Side-chain swaps in a minibinder against a minor capsid protein

The target is a minor capsid protein from unclassified Caudoviricetes.

Target sequence: MLSNFSKNIMLEAAVKNGTDVYAAASSSSSVGSELTTPRQIIIFAAASSGSIVGNTSTPITIPAGGSVSHIHLFNAATGGDWLGTFALTVPETYGSEGSLNVTGLTITLG

Starting binder sequence: NSEEFIFFSIEPMRRMARKYIEKHPEARREGEILLEELEEYDGKEMSLEDANELFRKVEERLRRS

Backbone model:
């Protein structure tokens, strides 16, 4: 069984290290499919028991016709380093402009 | 409810592990093993699969020592 100390250290180093993390809406798992819409800060709580949970407080604006199936994490509002990609459980295509609030985004190390 | 690849930047992990050992001397052994295993990823990036393998190695070394 993996040590929770090591898991929690790595999770916080990745997404809770003093540098802001941004969530970007995307129409595929490719970073090149990022929608043209501002990224929003995602805030992670302290890691616990090998898991860390993040939430955006300001929703991501999704333009009309936008298709969202994935969320990318970056360490900057524009550009920056790609940190990871998450698949949404329920992908959505927005018929009209909408808001996507990322809640309960969970990273778990096994 | 997302499922994903997680990509880890190695330098922040080193900084965090060192700080944690300073605050928690009782965890020094585990922290030192983690820092040693992270050396293989110097200048590299780590997928979630790599991270799970690294944790398995850290646990095994800690248990054997």
């Amino acid at each position: 069984m993996l040590s929770n100390f090591s898991k929690n250290i790595m999770l916080e180093a990745a997404v809770k290290n003093g540098t802001d993390v941004y969530a970007a809406a995307s129409s595929s798992s490719s970073v090149g499919s990022e929608l043209t819409t501002p990224r929003q800060i995602i805030i992670f709580a302290a890691a616990s028991s090998g898991s860390i949970v993040g939430n955006t407080s300001t929703p991501i604006t999704i333009p009309a016709g936008g298709s969202v199936s994935h969320i990318h994490l970056f360490n900057a509002a524009t550009g920056g380093d790609w940190l990871g990609t998450f698949a949404l459980t329920v992908p959505e295509t927005y018929g009209s402009e909408g808001s996507l609030n990322v809640t309960g985004l969970t990273i778990t190390l096994g | 409810n997302s499922e994903e690849f997680i990509f880890f930047s190695i330098e922040p992990m080193r900084r965090m592990a060192r700080k944690y050992i300073e605050k928690h001397p009782e965890a020094r052994r585990e922290g030192e093993i983690l820092l040693e295993e992270l050396e293989e990823y110097d200048g590299k990036e780590m997928s979630l699969e790599d991270a799970n393998e690294l944790f398995r190695k850290v646990e095994e070394r800690l248990r054997r020592s």

All structures and changes in binding described here are computed predictions, and none has been measured.

The first design puts aspartate in place of the binder's Glu3 and tyrosine in place of both Glu4 and Ala27. The old residues have no assignable contacts, because the starting binder cannot be placed reliably. The predicted effect is strongly positive. Asp3 forms a backbone hydrogen bond with target Ala87, Tyr4 lies against target Phe86 and Ile107 and bonds to the Thr108 backbone, and Tyr27 meets target Phe5. The rings may anchor two separate patches, though no single swap can be credited. This becomes the current lead.

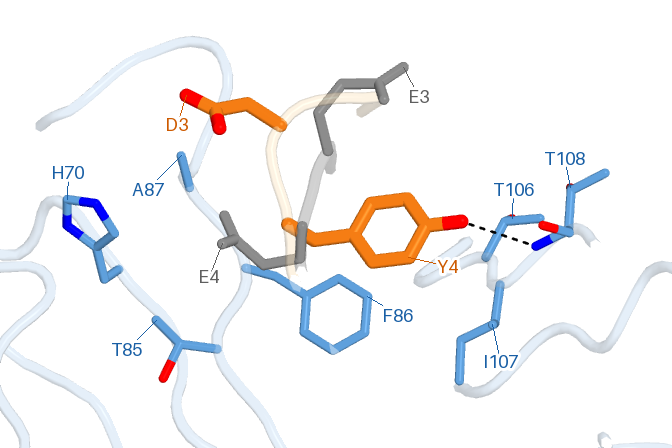
Tyrosine in place of Glu4 and aspartate in place of Glu3 near target Phe86, Ala87 and Ile107, with old side chains gray, new ones orange and target residues blue. In every panel, a dashed line is a polar contact in that particular model; the description keeps to bonds found in a majority of the models.

The next design has lysine in place of binder Pro12, which rests on target Ala13 from the first helix. It underperforms badly in silico. Lysine only grazes target Ala13 and Asn17, suggesting that a flexible, charged side chain is a poor substitute for this nonpolar contact.

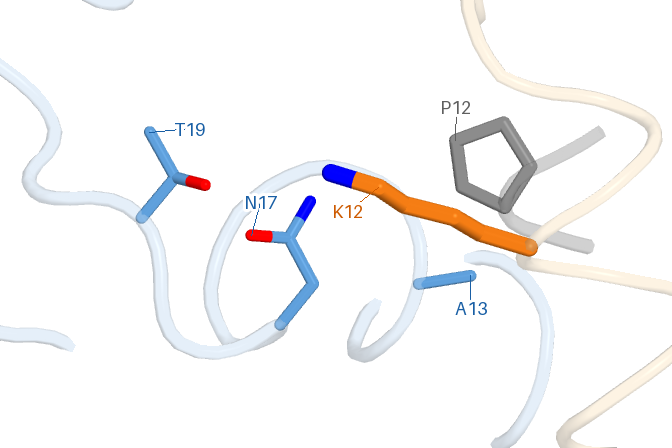
Lysine in place of Pro12, near target Ala13 and Asn17.

Methionine in place of binder Asn1, which brushes target Thr106, is predicted to impair binding. Methionine reaches target Ser29, while binder Tyr4 leaves target Phe86 and Ile107 for Trp82. The new terminal contact may disturb the neighboring strand.

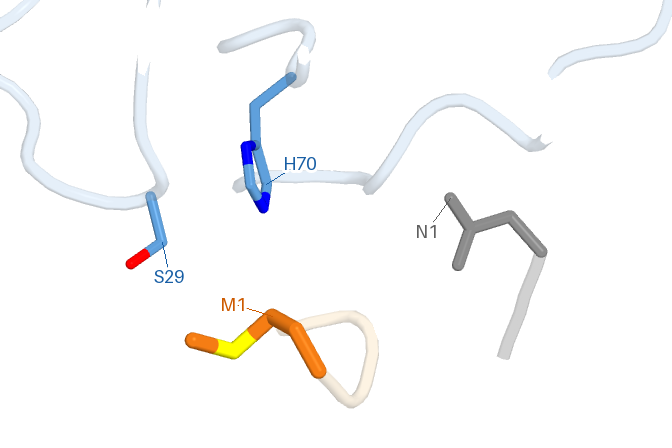
Methionine in place of Asn1 near target Ser29 and His70, with the old binder overlaid on the new pose.

Another design combines methionine in place of Asn1 with glutamine in place of Tyr4 and leucine in place of Phe5. In the current lead, Tyr4 contacts target Phe86 and Ile107, and binder Phe5 lies along target Trp82, Gly84 and Thr85. The predicted effect is strongly negative, and no reliable pose remains. Losing both rings from the strand is a plausible cause, but their contributions cannot be separated.

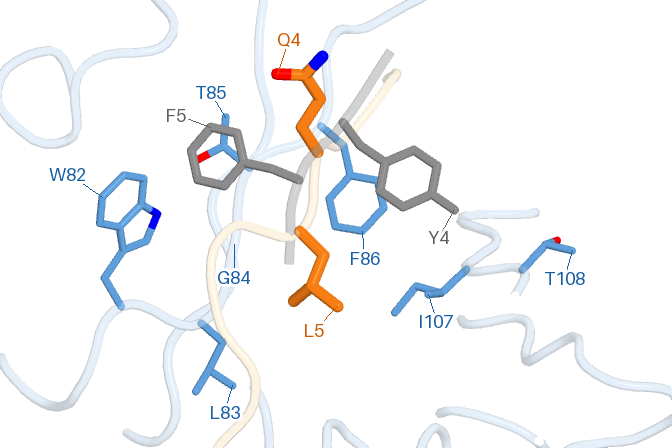
Leucine in place of Phe5 and glutamine in place of Tyr4, overlaid on the earlier pose near target Trp82, Phe86 and Ile107.

In the binder's second helix, lysine goes in place of Leu34, which touches target Ser6 and Ile9. Predicted binding falls sharply, and the binder can no longer be positioned with confidence. A charge is probably hard to bury against that isoleucine.

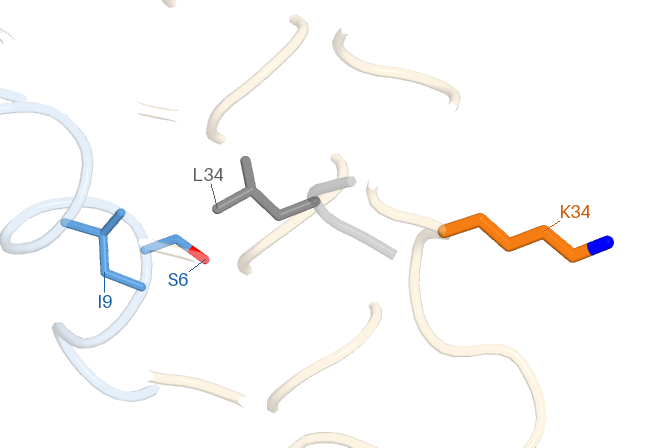
Lysine in place of Leu34, overlaid on the earlier pose near target Ser6 and Ile9.

The binder's third helix receives leucine in place of Phe55, whose ring meets target Leu2 and Lys7. This design far outperforms the current lead in silico. Leucine keeps both partners and adds target Ser6, Met10 and Leu109, so the smaller, branched side chain seems to fit more closely. The swap is carried forward.

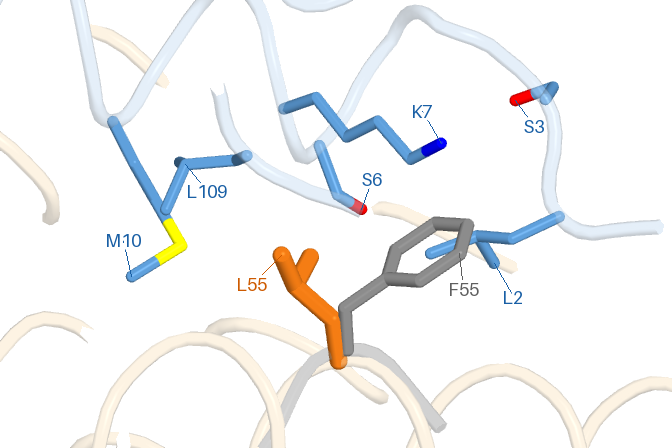
Leucine in place of Phe55, among target Leu2, Ser6, Lys7, Met10 and Leu109.

With tyrosine in place of binder Asn1, which now lightly touches target Ala87, the design underperforms in silico. Tyrosine nevertheless contacts target Leu88 and Leu105 and forms hydrogen bonds with target Thr89 and Thr103. These added contacts do not explain the loss.

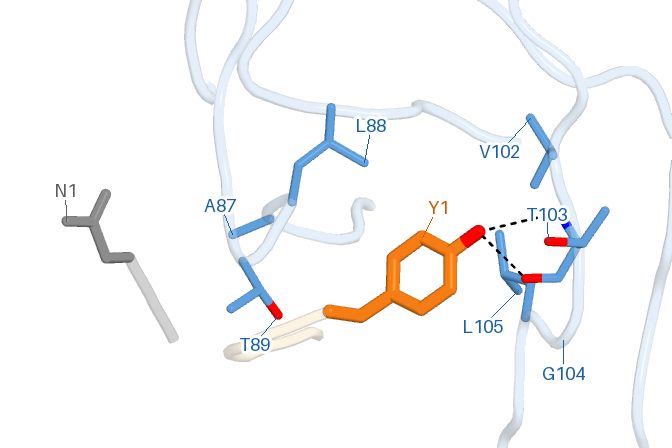
Tyrosine in place of Asn1 near target Leu88, Thr89, Thr103 and Leu105, with the old binder overlaid on the new pose.

Next, the binder takes isoleucine in place of both Gly31 and Val58, and phenylalanine in place of Leu62. Gly31 skims target Phe5, while Val58 presses on target Leu2 and Leu62 just reaches it. Together the swaps are predicted to impair binding severely, leaving no dependable pose. The added bulk may crowd the helices, though any of the three could be responsible.

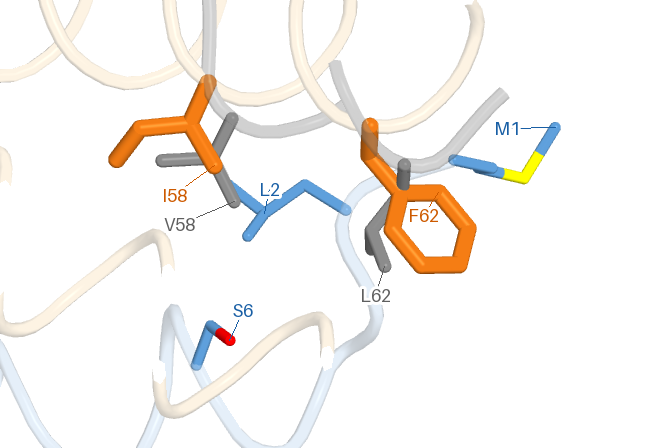
Isoleucine in place of Val58 and phenylalanine in place of Leu62, near target Met1, Leu2 and Ser6.

Arginine in place of binder Asn1, still loosely beside target Ala87, leaves predicted binding about the same, and is not kept. Arginine finds no lasting partner. Perhaps it is tolerated because, unlike methionine and tyrosine, it does not draw the terminus onto the target.

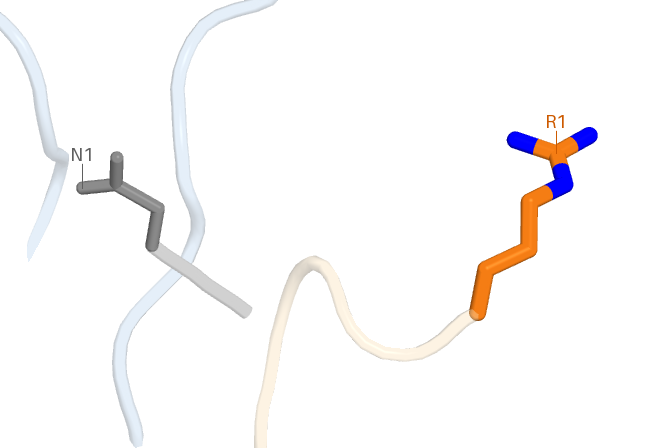
Arginine in place of Asn1, with the old binder overlaid on the new pose and no target residue close enough to draw.

Methionine in place of Glu59 alters a third-helix residue that lies against target Met1 and Leu2. The predicted effect is neutral, so glutamate stays. Methionine contacts target Leu2 and Ser3, but binder Glu30 loses its hydrogen bond to that serine. Gains and losses may cancel.

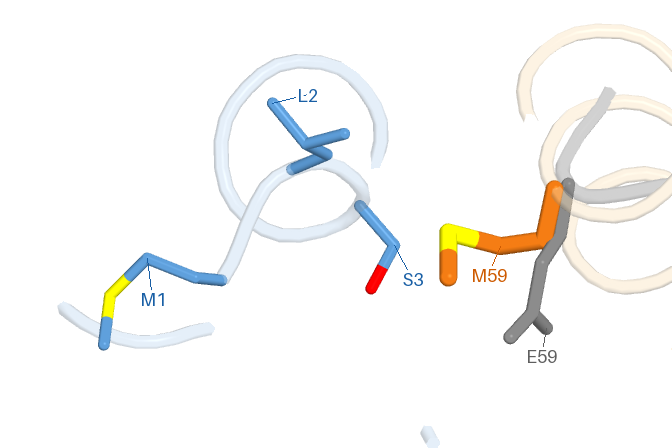
Methionine in place of Glu59, near target Met1, Leu2 and Ser3.

The following design has isoleucine in place of binder Asp3, which now touches target Phe86 and hydrogen-bonds to the Ala87 backbone. Its predicted effect is negative. Isoleucine meets target Ala87 backbone to backbone and loses the Phe86 contact. A small polar side chain probably suits this exposed strand edge better.

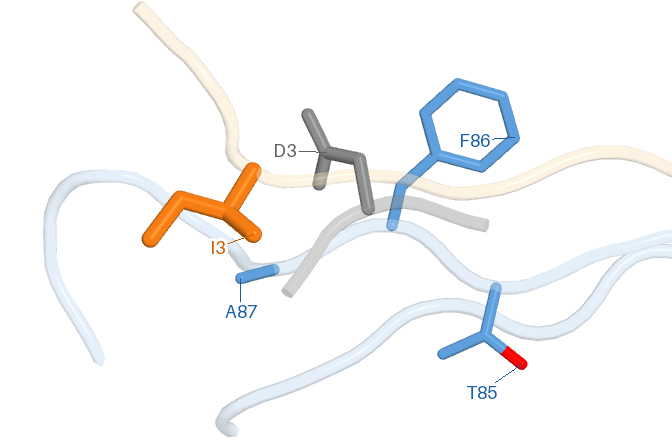
Isoleucine in place of Asp3, beside target Thr85, Phe86 and Ala87.

In the loop after the binder's strand, lysine goes in place of Phe8, which contacts target Asp81, Trp82 and Leu83. The swap is predicted to improve binding and joins the current lead. Lysine gives up the tryptophan but keeps the other two partners. Its positive charge may complement target Asp81, although no salt bridge is evident.

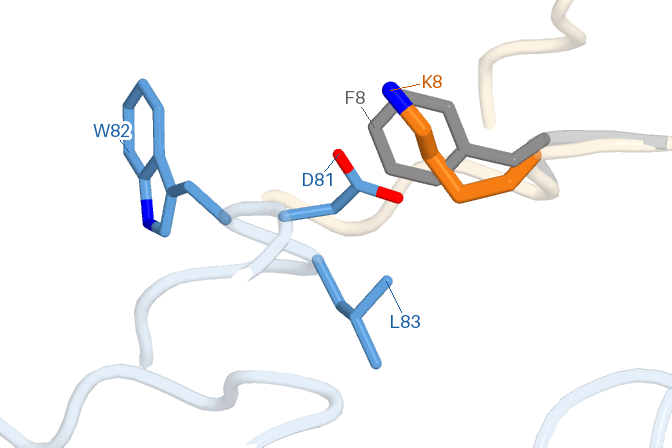
Lysine in place of Phe8, near target Asp81, Trp82 and Leu83.

Tyrosine in place of binder Ile6, whose backbone pairs with target Leu83, makes little difference in silico and is set aside. The ring adds contact with target Trp82, and the pairing persists. The backbone appears to matter more here than the side chain.

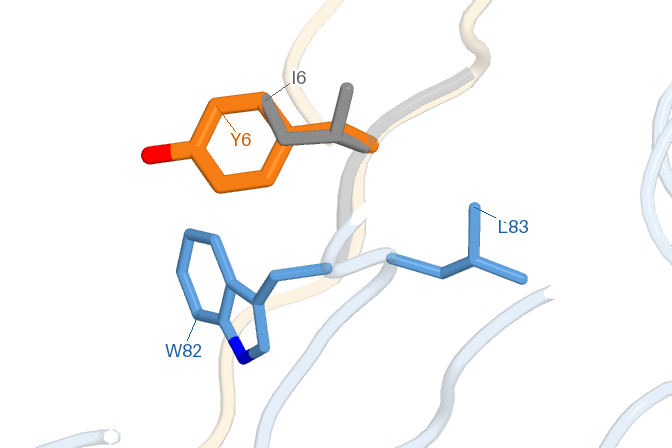
Tyrosine in place of Ile6, beside target Trp82 and Leu83.

A further design puts methionine in place of both Phe7 and Tyr27, and tyrosine in place of Ala17. Binder Phe7 sits on target Met10, Ala14 and Leu109, binder Tyr27 on target Phe5, and binder Ala17 on target Ile9. The combination underperforms in silico. Met7 retains only target Ala14, Met27 keeps its partner, and Tyr17 adds a hydrogen bond to the target's Ser6 backbone. Reduced packing at position 7 is a possible cause, but that swap is not tested alone.

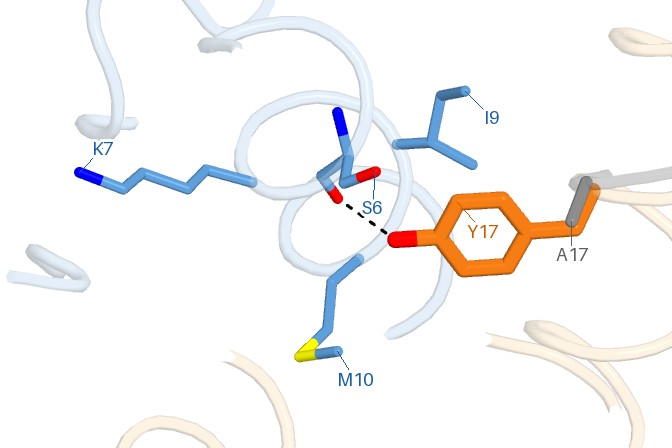
Tyrosine in place of Ala17, near target Ser6, Ile9 and Met10.

With phenylalanine in place of binder Pro12, the neighbor of target Ala13, predicted binding is essentially unchanged and proline stays. The ring covers target Ala13 and Asn17. Read alongside the lysine result, this suggests that nonpolar contact matters more than proline's particular shape.

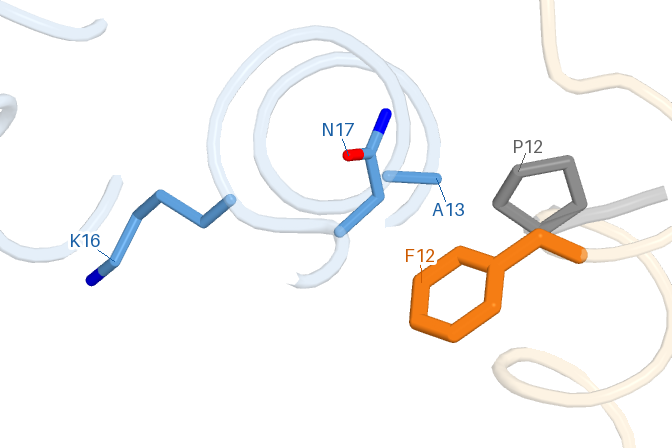
Phenylalanine in place of Pro12, near target Ala13, Lys16 and Asn17.

One helical turn along, tryptophan goes in place of binder Met16, which touches target Glu12, Ala13 and Asn17. The design roughly ties the current lead in silico and is not adopted. Tryptophan exchanges the Asn17 contact for a hydrogen bond to the target's Lys16 backbone, apparently an even trade.

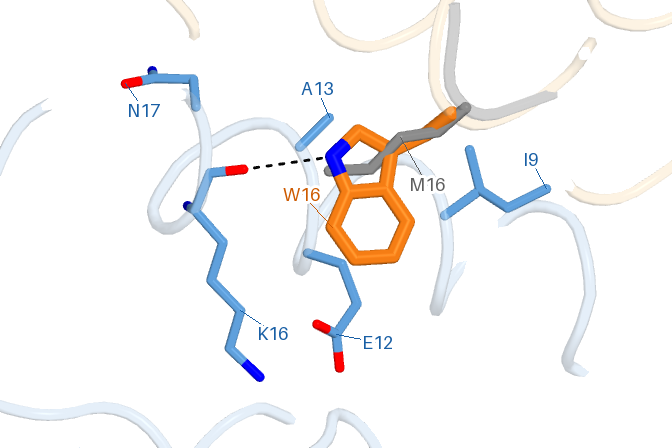
Tryptophan in place of Met16, near target Glu12, Ala13 and Lys16.

The best design overall carries Asp3, Tyr4, Lys8, Tyr27 and Leu55. It has a confidently modelled interface and is predicted to bind far better than the start.

Its sequence is: NSDYFIFKSIEPMRRMARKYIEKHPEYRREGEILLEELEEYDGKEMSLEDANELLRKVEERLRRS

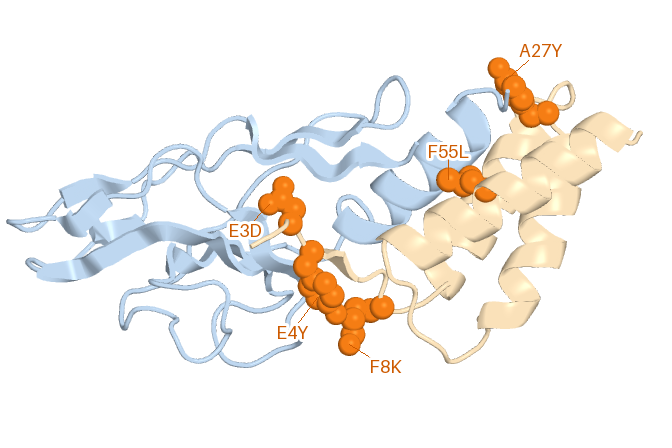
The whole complex, with the target pale blue, the binder pale orange and side chains that differ from the start as orange spheres.

The predictions favor a binder that engages both a strand edge and a helical face of the target. In the best design, the backbones of binder Tyr4 and Ile6 pair with target Thr85 and Leu83. Tyr4 lies on target Trp82, while binder Phe5 sits among target Val15, Leu73, Phe86 and Ile107. These rings have different partners in earlier models, so their exact placement is less certain. Aromatic residues at positions 4, 5 and 7 appear worth keeping, flanked by aspartate at 3 and lysine at 8.

Along the target's helical face, from Leu2 to Ala13, the predictions favor nonpolar side chains that fit closely: leucine at binder positions 34 and 55, and proline or phenylalanine at 12. Tyrosine at 27 is supported only as part of a combined change. They argue against lysine at 12 or 34, isoleucine at 3, methionine or tyrosine at 1, and enlarging positions 31, 58 and 62 together.